Biochemist: The target is a four helix bundle protein from Bacteroidota: MELEKLNIYSISLDLAEEVYEKVMIWKHFDRDTIGKQLVRSADSIAANISEGFGRYHLNDSKKFYYYSRGSLFETKTWLTKANRRKLIGNDFYQEKINELEKLGKMLNAFITSMSKNMAKEPLEEYKINNQNTNNQNTNNQQPTTNNQQLRTKN

The starting minibinder is: NEDEERIAELQSELSVVSKEYRAASKEEKEIKKKFGKDSPEAKKIIKKLKKIHDELISIMNQLAFLKAKQ

Modelled complex:
């Protein structure tokens, strides 16, 4: 299968091009600030999909499809900011948000299909054990108190 | 309804190819351990994994399209 035949890749590539064309008409300050962020995040959707496609270990591929989903949400954020700053019209904004939502559904379905098939084995190992017992977590000898993240309210 | 039948077919195909992937992935680990990661044996199994991975992606591409219509 060729990368260009992957629907999530082709759709994200076209969407990012339309975003780039829109940003190119902005004044220099807006291109150099929000424009850079928007173009980078939109381009990253397809770039991460291509990274996942180029892998042959499913765990590596899946990681990049998650990164692509992260870039998709970031692109929604920058489009929202661009719209509020009147750098794009409401019709363009709604169209791109709707396209990103549809793309997000396809990307989620793609990731879910990977995850389900990775989780189907070990049916044979499960068969051997033959019981789903509620094992209470009795092997926890001492609660640890060392999970200190920065939790101070400064 | 035809889409639901096609989804079921694709899910069945995905299950079969996923088993092939897991077997080849296990074999890859064994081959790399025995012969080394740069060996001709390792290169051969990597080509097989890439082919199986491409088949998985093709099936998932069709599933994602059909499921997004629902």
């Amino acid at each position: 299968m060729e990368l260009e035949k992957l629907n999530i890749y082709s759709i994200s590539l076209d969407l990012a091009e339309e975003v780039y064309e829109k940003v190119m008409i902005w004044k220099h300050f807006d291109r150099d600030t929000i424009g850079k962020q928007l173009v980078r995040s939109a381009d990253s959707i397809a770039a991460n999909i291509s990274e996942g496609f180029g892998r042959y270990h499913l765990n590596d591929s899946k990681k990049f499809y998650y990164y692509s989903r992260g870039s998709l949400f970031e692109t929604k954020t920058w489009l929202t900011k661009a719209n509020r700053r009147k750098l794009i019209g409401n019709d363009f904004y709604q169209e791109k948000i709707n396209e990103l939502e549809k793309l997000g559904k396809m990307l989620n379905a793609f990731i879910t299909s990977m995850s389900k098939n990775m989780a189907k084995e070990p049916l044979e190992e499960y068969k051997i054990n033959n019981q789903n017992t509620n094992n209470q977590n009795t092997n926890n000898q001492q609660p640890t108190t060392n999970n200190q993240q920065l939790r101070t309210k400064n | 309804n035809e889409d639901e039948e096609r989804i079921a077919e694709l899910q069945s195909e995905l299950s079969v190819v996923s088993k092939e992937y897991r077997a080849a992935s296990k074999e890859e680990k064994e081959i790399k351990k025995k012969f080394g990661k740069d060996s001709p044996e390792a290169k051969k199994i990597i080509k097989k994994l890439k082919k199986i991975h491409d088949e998985l992606i093709s099936i998932m591409n069709q599933l994602a399209f059909l499921k997004a219509k629902q």

Structural biologist: All structures and binding effects here are computed rather than measured, so they may be mistaken.

Biochemist: The first trial is Ser25→Val in the binder's first helix, where the serine has no lasting contact with the target. What happens to binding?

Structural biologist: Predicted binding increases. Valine rests against target Ala119, probably adding a small hydrophobic contact that serine cannot provide. This variant becomes the parent, the design that further mutations build on.

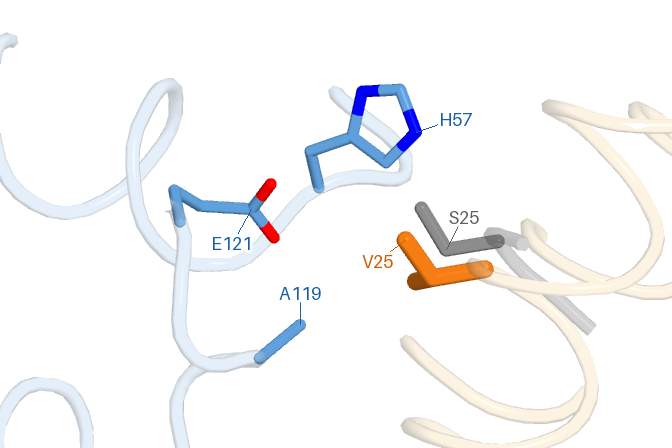
Ser25→Val, with the old side chain in gray, the new one in orange, and target His57, Ala119 and Glu121 in blue. Only one of the repeated predictions is pictured each time, with dashes for its possible hydrogen bonds; some don't hold up in repeat predictions, and the text doesn't count them.

Biochemist: Binder Ser58, in the second helix, lies against target Met1. With Ser58→Thr, does the binder hold on any differently?

Structural biologist: Not really; the predicted hold is about the same. Threonine also touches Met1, while binder Ile57 trades target Leu6 for Met1. The parent keeps serine.

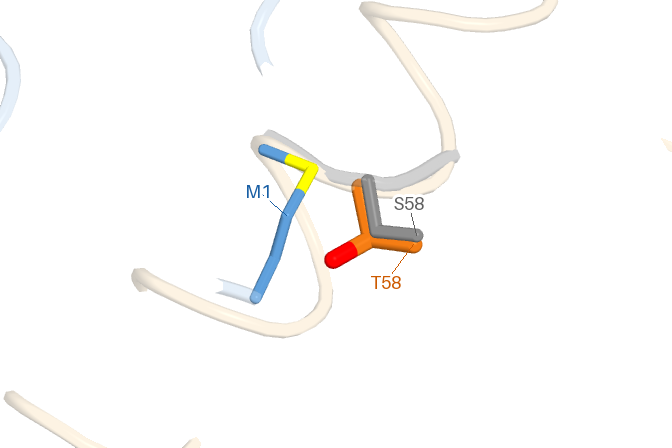
Ser58→Thr beside target Met1.

Biochemist: Is Ser58→Tyr, with a much larger side chain at that Met1 contact, a weaker or stronger partner?

Structural biologist: Apparently neither, as modelled. Tyrosine still meets only target Met1, so the ring seems to find nothing extra to do. We stay with the parent.

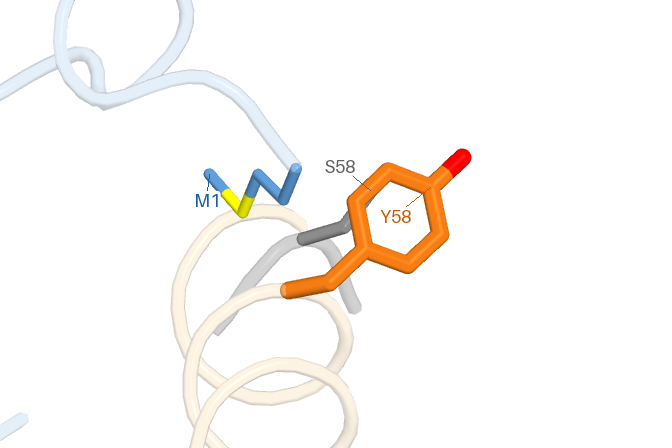
Ser58→Tyr beside target Met1.

Biochemist: Binder Asp54, in the second helix, just grazes target Met1 and Phe53. How would Asp54→Trp change the interaction?

Structural biologist: It likely wouldn't, by the prediction. Tryptophan settles against Phe53, and binder Arg22 picks up target Lys120 and Glu121. These added contacts bring no evident benefit, and the mutation is left behind.

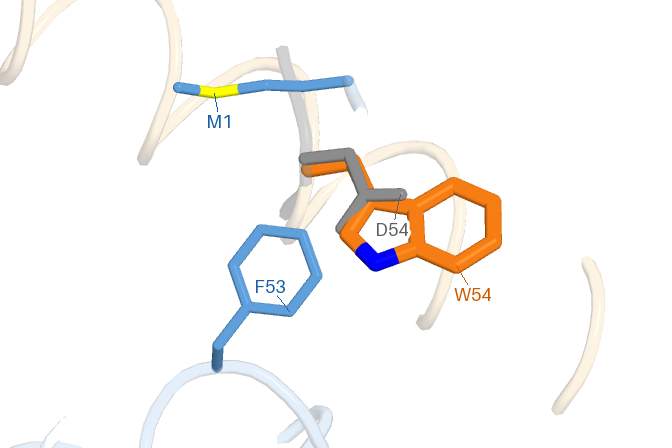
Asp54→Trp with target Met1 and Phe53.

Biochemist: On the same helix, binder Lys50 hydrogen-bonds to the backbone of target Phe53 and leans on Gly54 and Tyr56. If I introduce Lys50→Gln, does binding go down?

Structural biologist: No, it is predicted to hold steady. Glutamine retains only the Tyr56 contact, suggesting that the backbone bond is dispensable. Lysine remains in the parent.

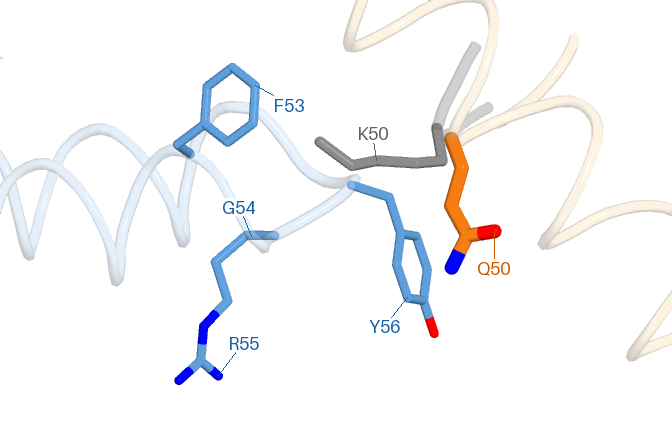
Lys50→Gln with target Phe53, Gly54, Arg55 and Tyr56.

Biochemist: Binder Ser18, in the first helix, touches target Asn117 and hydrogen-bonds to it. What happens to binding with Ser18→His?

Structural biologist: Computed binding stays put. The binder shifts on the target, and histidine meets target Met118 instead. The new arrangement may compensate for the lost bond, but it doesn't displace the parent.

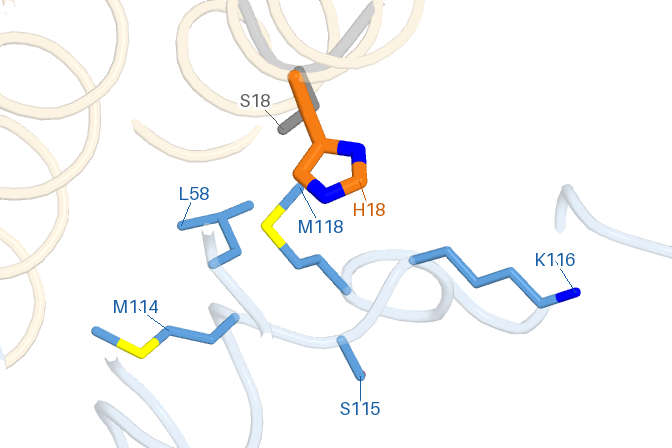
Ser18→His, with the old binder overlaid on the new pose, near target Leu58, Met114 and Met118.

Biochemist: Binder Lys29, further along that helix, makes no consistent target contact. If we swap in Lys29→Gln, does the hold change?

Structural biologist: Not really; it is modelled much as before. Glutamine doesn't engage the target either, which may be why removing the charge matters little. The parent is unchanged.

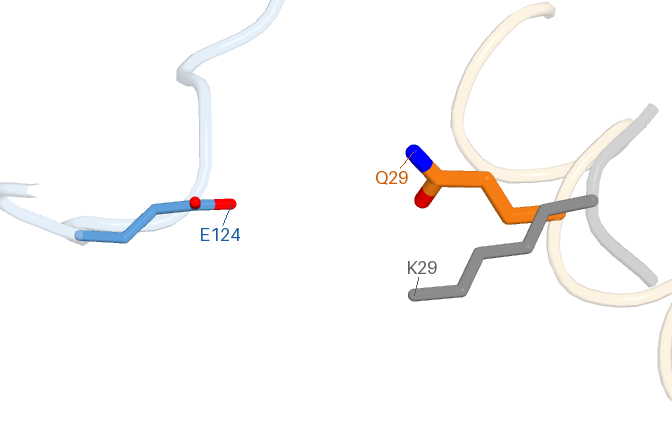
Lys29→Gln with target Glu124.

Biochemist: Its neighbor, binder Glu28, hydrogen-bonds to His57 in a target loop. Is the Glu28→Asp variant a weaker or stronger partner?

Structural biologist: Weaker, the prediction suggests. Aspartate only brushes His57, and binder Tyr21 loses its contact with that histidine. The charge is the same but the side chain is one carbon shorter, so reach is probably what matters. Glutamate stays.

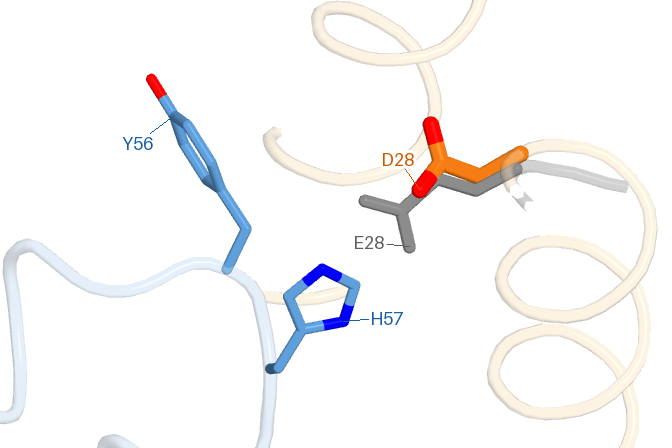
Glu28→Asp with target Tyr56 and His57.

Biochemist: Back to binder Val25, which rests on target Ala119. How would Val25→Trp change the interaction?

Structural biologist: It would be expected to weaken it. Tryptophan lies against target His57, binder Tyr21 loses its own contact there, and the binder moves. The large ring seems to crowd a spot that accommodates valine, so we keep valine.

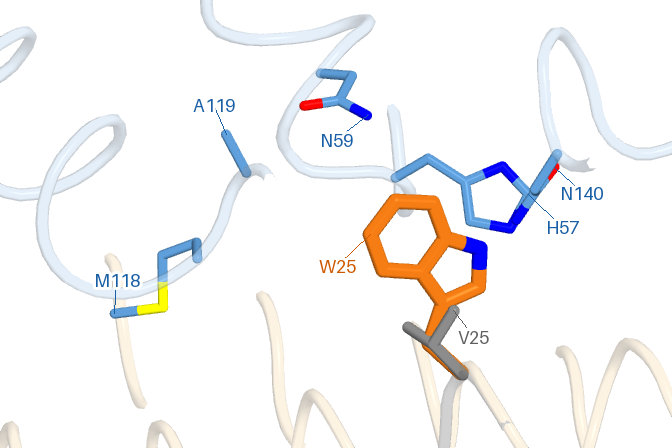
Val25→Trp, with the old binder overlaid on the new pose, near target His57, Met118 and Ala119.

Biochemist: Binder Ala64, in the second helix, touches target Phe110. If I introduce Ala64→Met, does binding go down?

Structural biologist: No, predicted binding holds steady. Methionine reaches target Met106 as well as Phe110, but binder Asn61 loses a hydrogen bond to target Asn7. Gain and loss may cancel, and alanine stays.

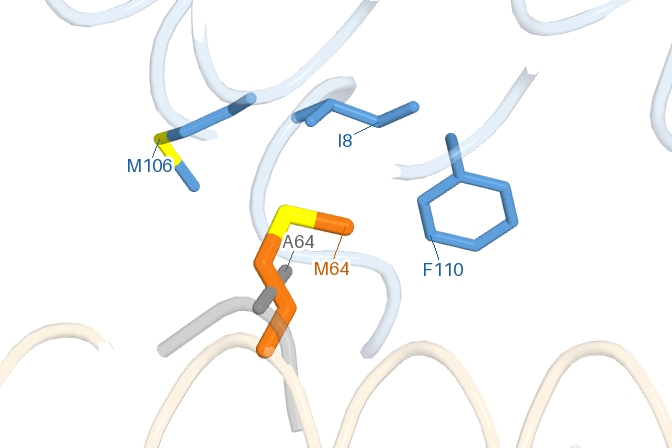
Ala64→Met with target Ile8, Met106 and Phe110.

Biochemist: Binder Leu49, in the second helix, sits against Tyr56 in the target's loop. What happens to binding with Leu49→Arg?

Structural biologist: Predicted binding drops sharply. Arginine finds no stable contact and the binder repositions. Binder Ile46 leaves Tyr56, while binder Tyr21 and Glu28 lose their hydrogen bonds to the target's Leu58 backbone and His57, respectively. Binder Lys67 and Ala68 meet target Ala109 and Lys105 without making up the difference. A long, charged side chain in this hydrophobic patch probably unsettles the grip on the whole loop. Leucine stays.

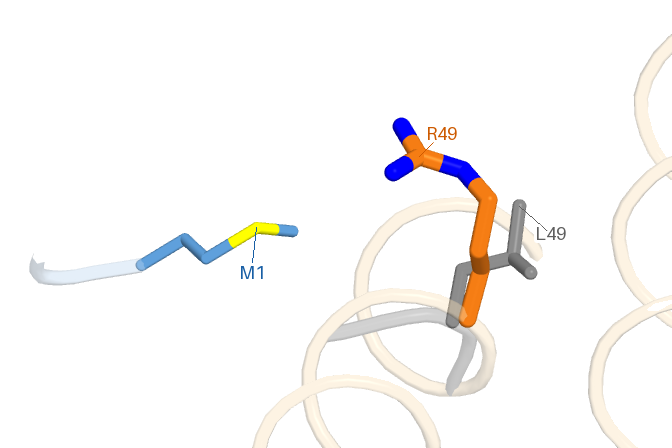
Leu49→Arg, with the old binder overlaid on the new pose and target Met1 drawn.

Biochemist: Binder His53, in the second helix, touches target Arg55 and Tyr56 and hydrogen-bonds to target Ser61 and the Arg55 backbone. With His53→Trp, does the binder hold on any differently?

Structural biologist: Not really, in the prediction. Tryptophan keeps the backbone bond and spreads onto target His57, Leu58, Met114 and Met118. However, the Ser61 bond goes, and binder Tyr21 stops resting on His57 and Leu58. The ring may largely replace existing contacts, and the parent keeps histidine.

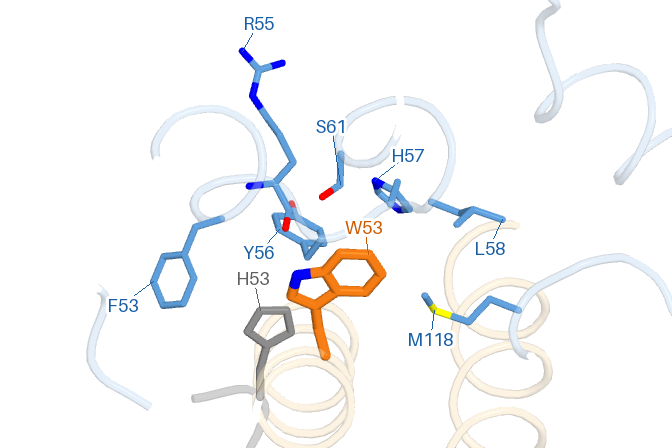
His53→Trp with target Arg55, Tyr56, His57, Leu58, Ser61 and Met118.

Biochemist: Binder Asn61, in the second helix, touches target Met1 and Leu6, and hydrogen-bonds to the Lys5 and Asn7 backbone and the Asn7 side chain. Is Asn61→Ile a weaker or stronger partner?

Structural biologist: Weaker, as modelled. Isoleucine contacts target Leu6, Ile8 and Phe110, but its side chain cannot form hydrogen bonds. Hydrophobic contact apparently doesn't repay their loss, so asparagine stays.

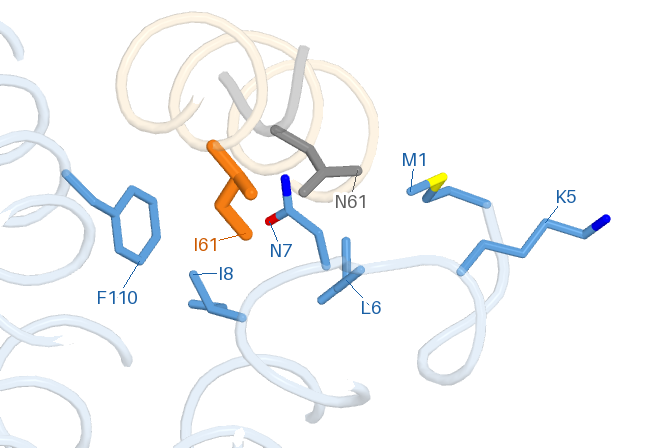
Asn61→Ile with target Lys5, Leu6, Asn7, Ile8 and Phe110.

Biochemist: Next door, binder Met60 lies along a target helix at Phe110, Ser113 and Met114. How would Met60→Gln change the interaction?

Structural biologist: It isn't expected to change it much. Glutamine keeps Phe110 and Ser113, loses Met114 and forms a hydrogen bond to Ser113, perhaps an even trade. The parent retains methionine.

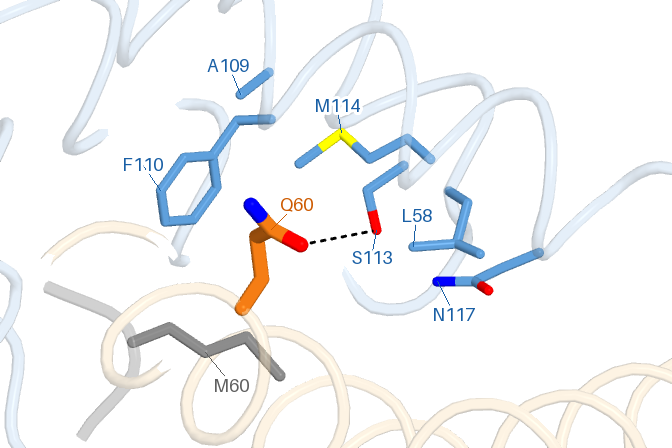
Met60→Gln with target Phe110, Ser113 and Met114.

Biochemist: Binder Ile57, also in the second helix, nestles against target Leu6, Phe53 and Phe110. If I introduce Ile57→Asp, does binding go down?

Structural biologist: Yes, computed binding drops. Aspartate keeps only Phe53, and binder Asn61 loses its bond to the target's Asn7 side chain. Placing a charge among hydrophobic groups is probably costly. Isoleucine stays.

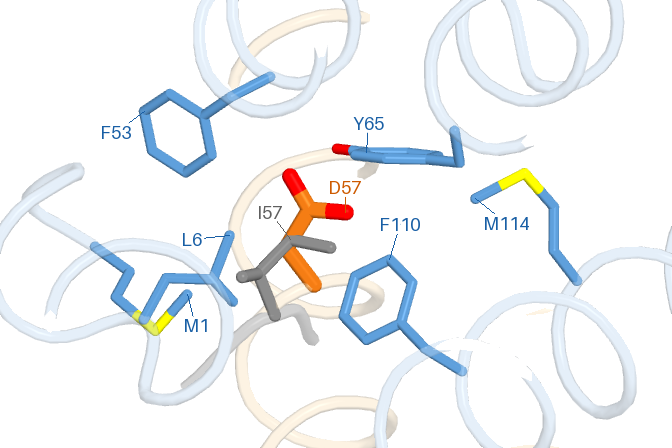
Ile57→Asp with target Leu6, Phe53 and Phe110.

Biochemist: Binder Phe65, near the end of the second helix, only skims target Asn7. What happens to binding with Phe65→Val?

Structural biologist: Predicted binding increases. Valine sits against Asn7. Elsewhere, binder Tyr21 gains a hydrogen bond to the target's Tyr56 backbone and binder Arg22 meets target Lys120 and Glu121, though binder His53 loses its bond to target Ser61. The smaller side chain may let the binder seat better. This becomes the parent, carrying both Val25 and Val65.

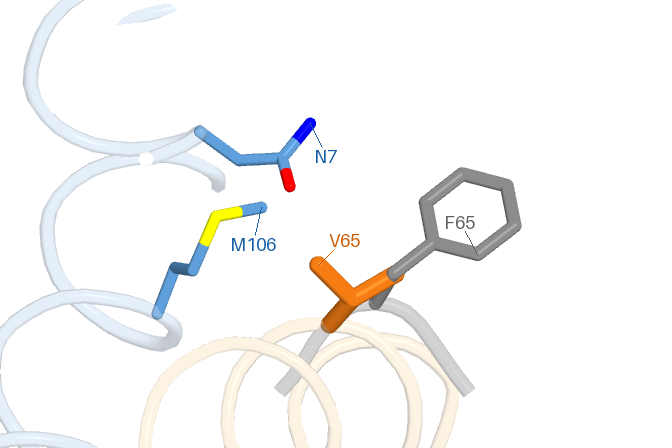
Phe65→Val with target Asn7 and Met106.

Biochemist: In this parent, binder Val25 lightly touches target His57 and Glu121. If we swap in Val25→Pro, does the hold change?

Structural biologist: Yes, the predicted hold is far weaker. Proline makes no lasting contact, and binder Tyr21 loses its bond to the target's Tyr56 backbone. Proline lacks the backbone hydrogen that a helix relies on, so it probably distorts the first helix. Valine stays.

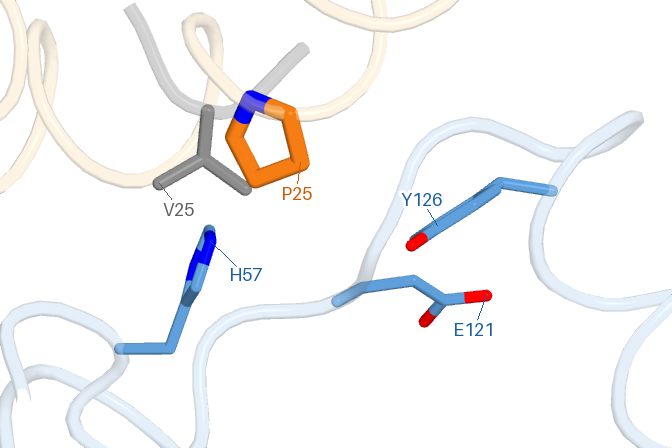
Val25→Pro with target His57, Glu121 and Tyr126.

Biochemist: Binder Ser58 now only grazes target Met1. Is Ser58→Asp a weaker or stronger partner?

Structural biologist: Apparently neither, by the prediction. Aspartate rests on Met1 but, like threonine and tyrosine, makes little difference, suggesting a tolerant position. The parent stands.

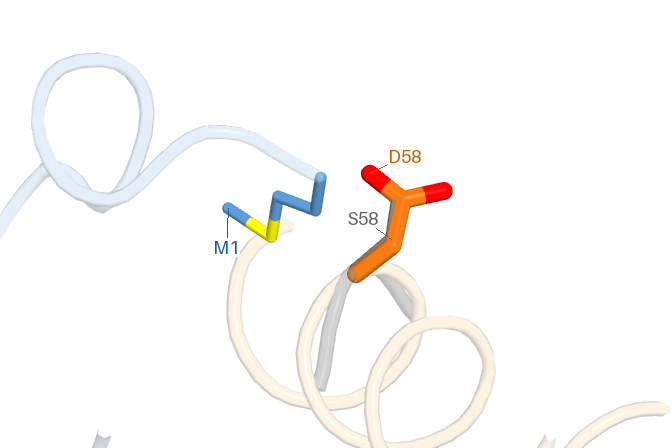
Ser58→Asp beside target Met1.

Biochemist: Which design comes out best overall?

Structural biologist: Ser25→Val + Phe65→Val, which has a confidently modelled interface and is predicted to bind far better than the start: NEDEERIAELQSELSVVSKEYRAAVKEEKEIKKKFGKDSPEAKKIIKKLKKIHDELISIMNQLAVLKAKQ

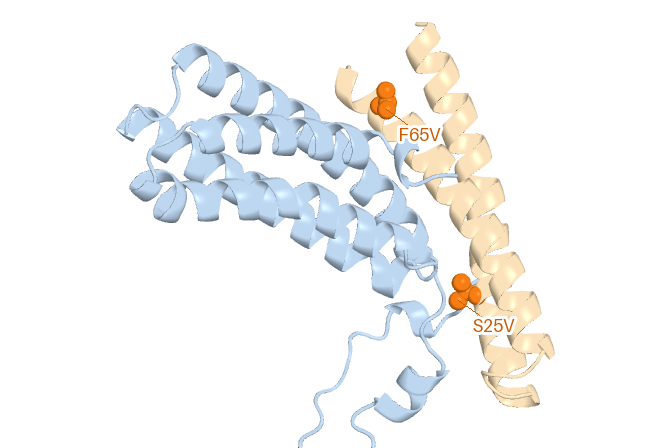
The whole final complex, with the target in pale blue, the binder in pale orange, and binder Val25 and Val65 as orange spheres.

Biochemist: So what does this target want from a binder?

Structural biologist: The predictions favor a grip on two areas. At the target loop, they favor hydrophobic binder Leu49 against target Tyr56, and binder Glu28, long enough to hydrogen-bond to target His57. Further along, they favor hydrophobic binder Ile57 against target Phe53 and Phe110, and polar binder Asn61 bonding to target Lys5 and Asn7. Compact valines are favored at binder positions 25 and 65.

The substitutions tried at binder positions 18, 29, 50, 53, 54, 58, 60 and 64 leave predicted binding about the same, even when they add contacts. The predictions argue against arginine at 49, aspartate at 57, a shorter acid at 28, trading hydrogen bonds for hydrophobic contact at 61, and a bulky ring or proline at 25.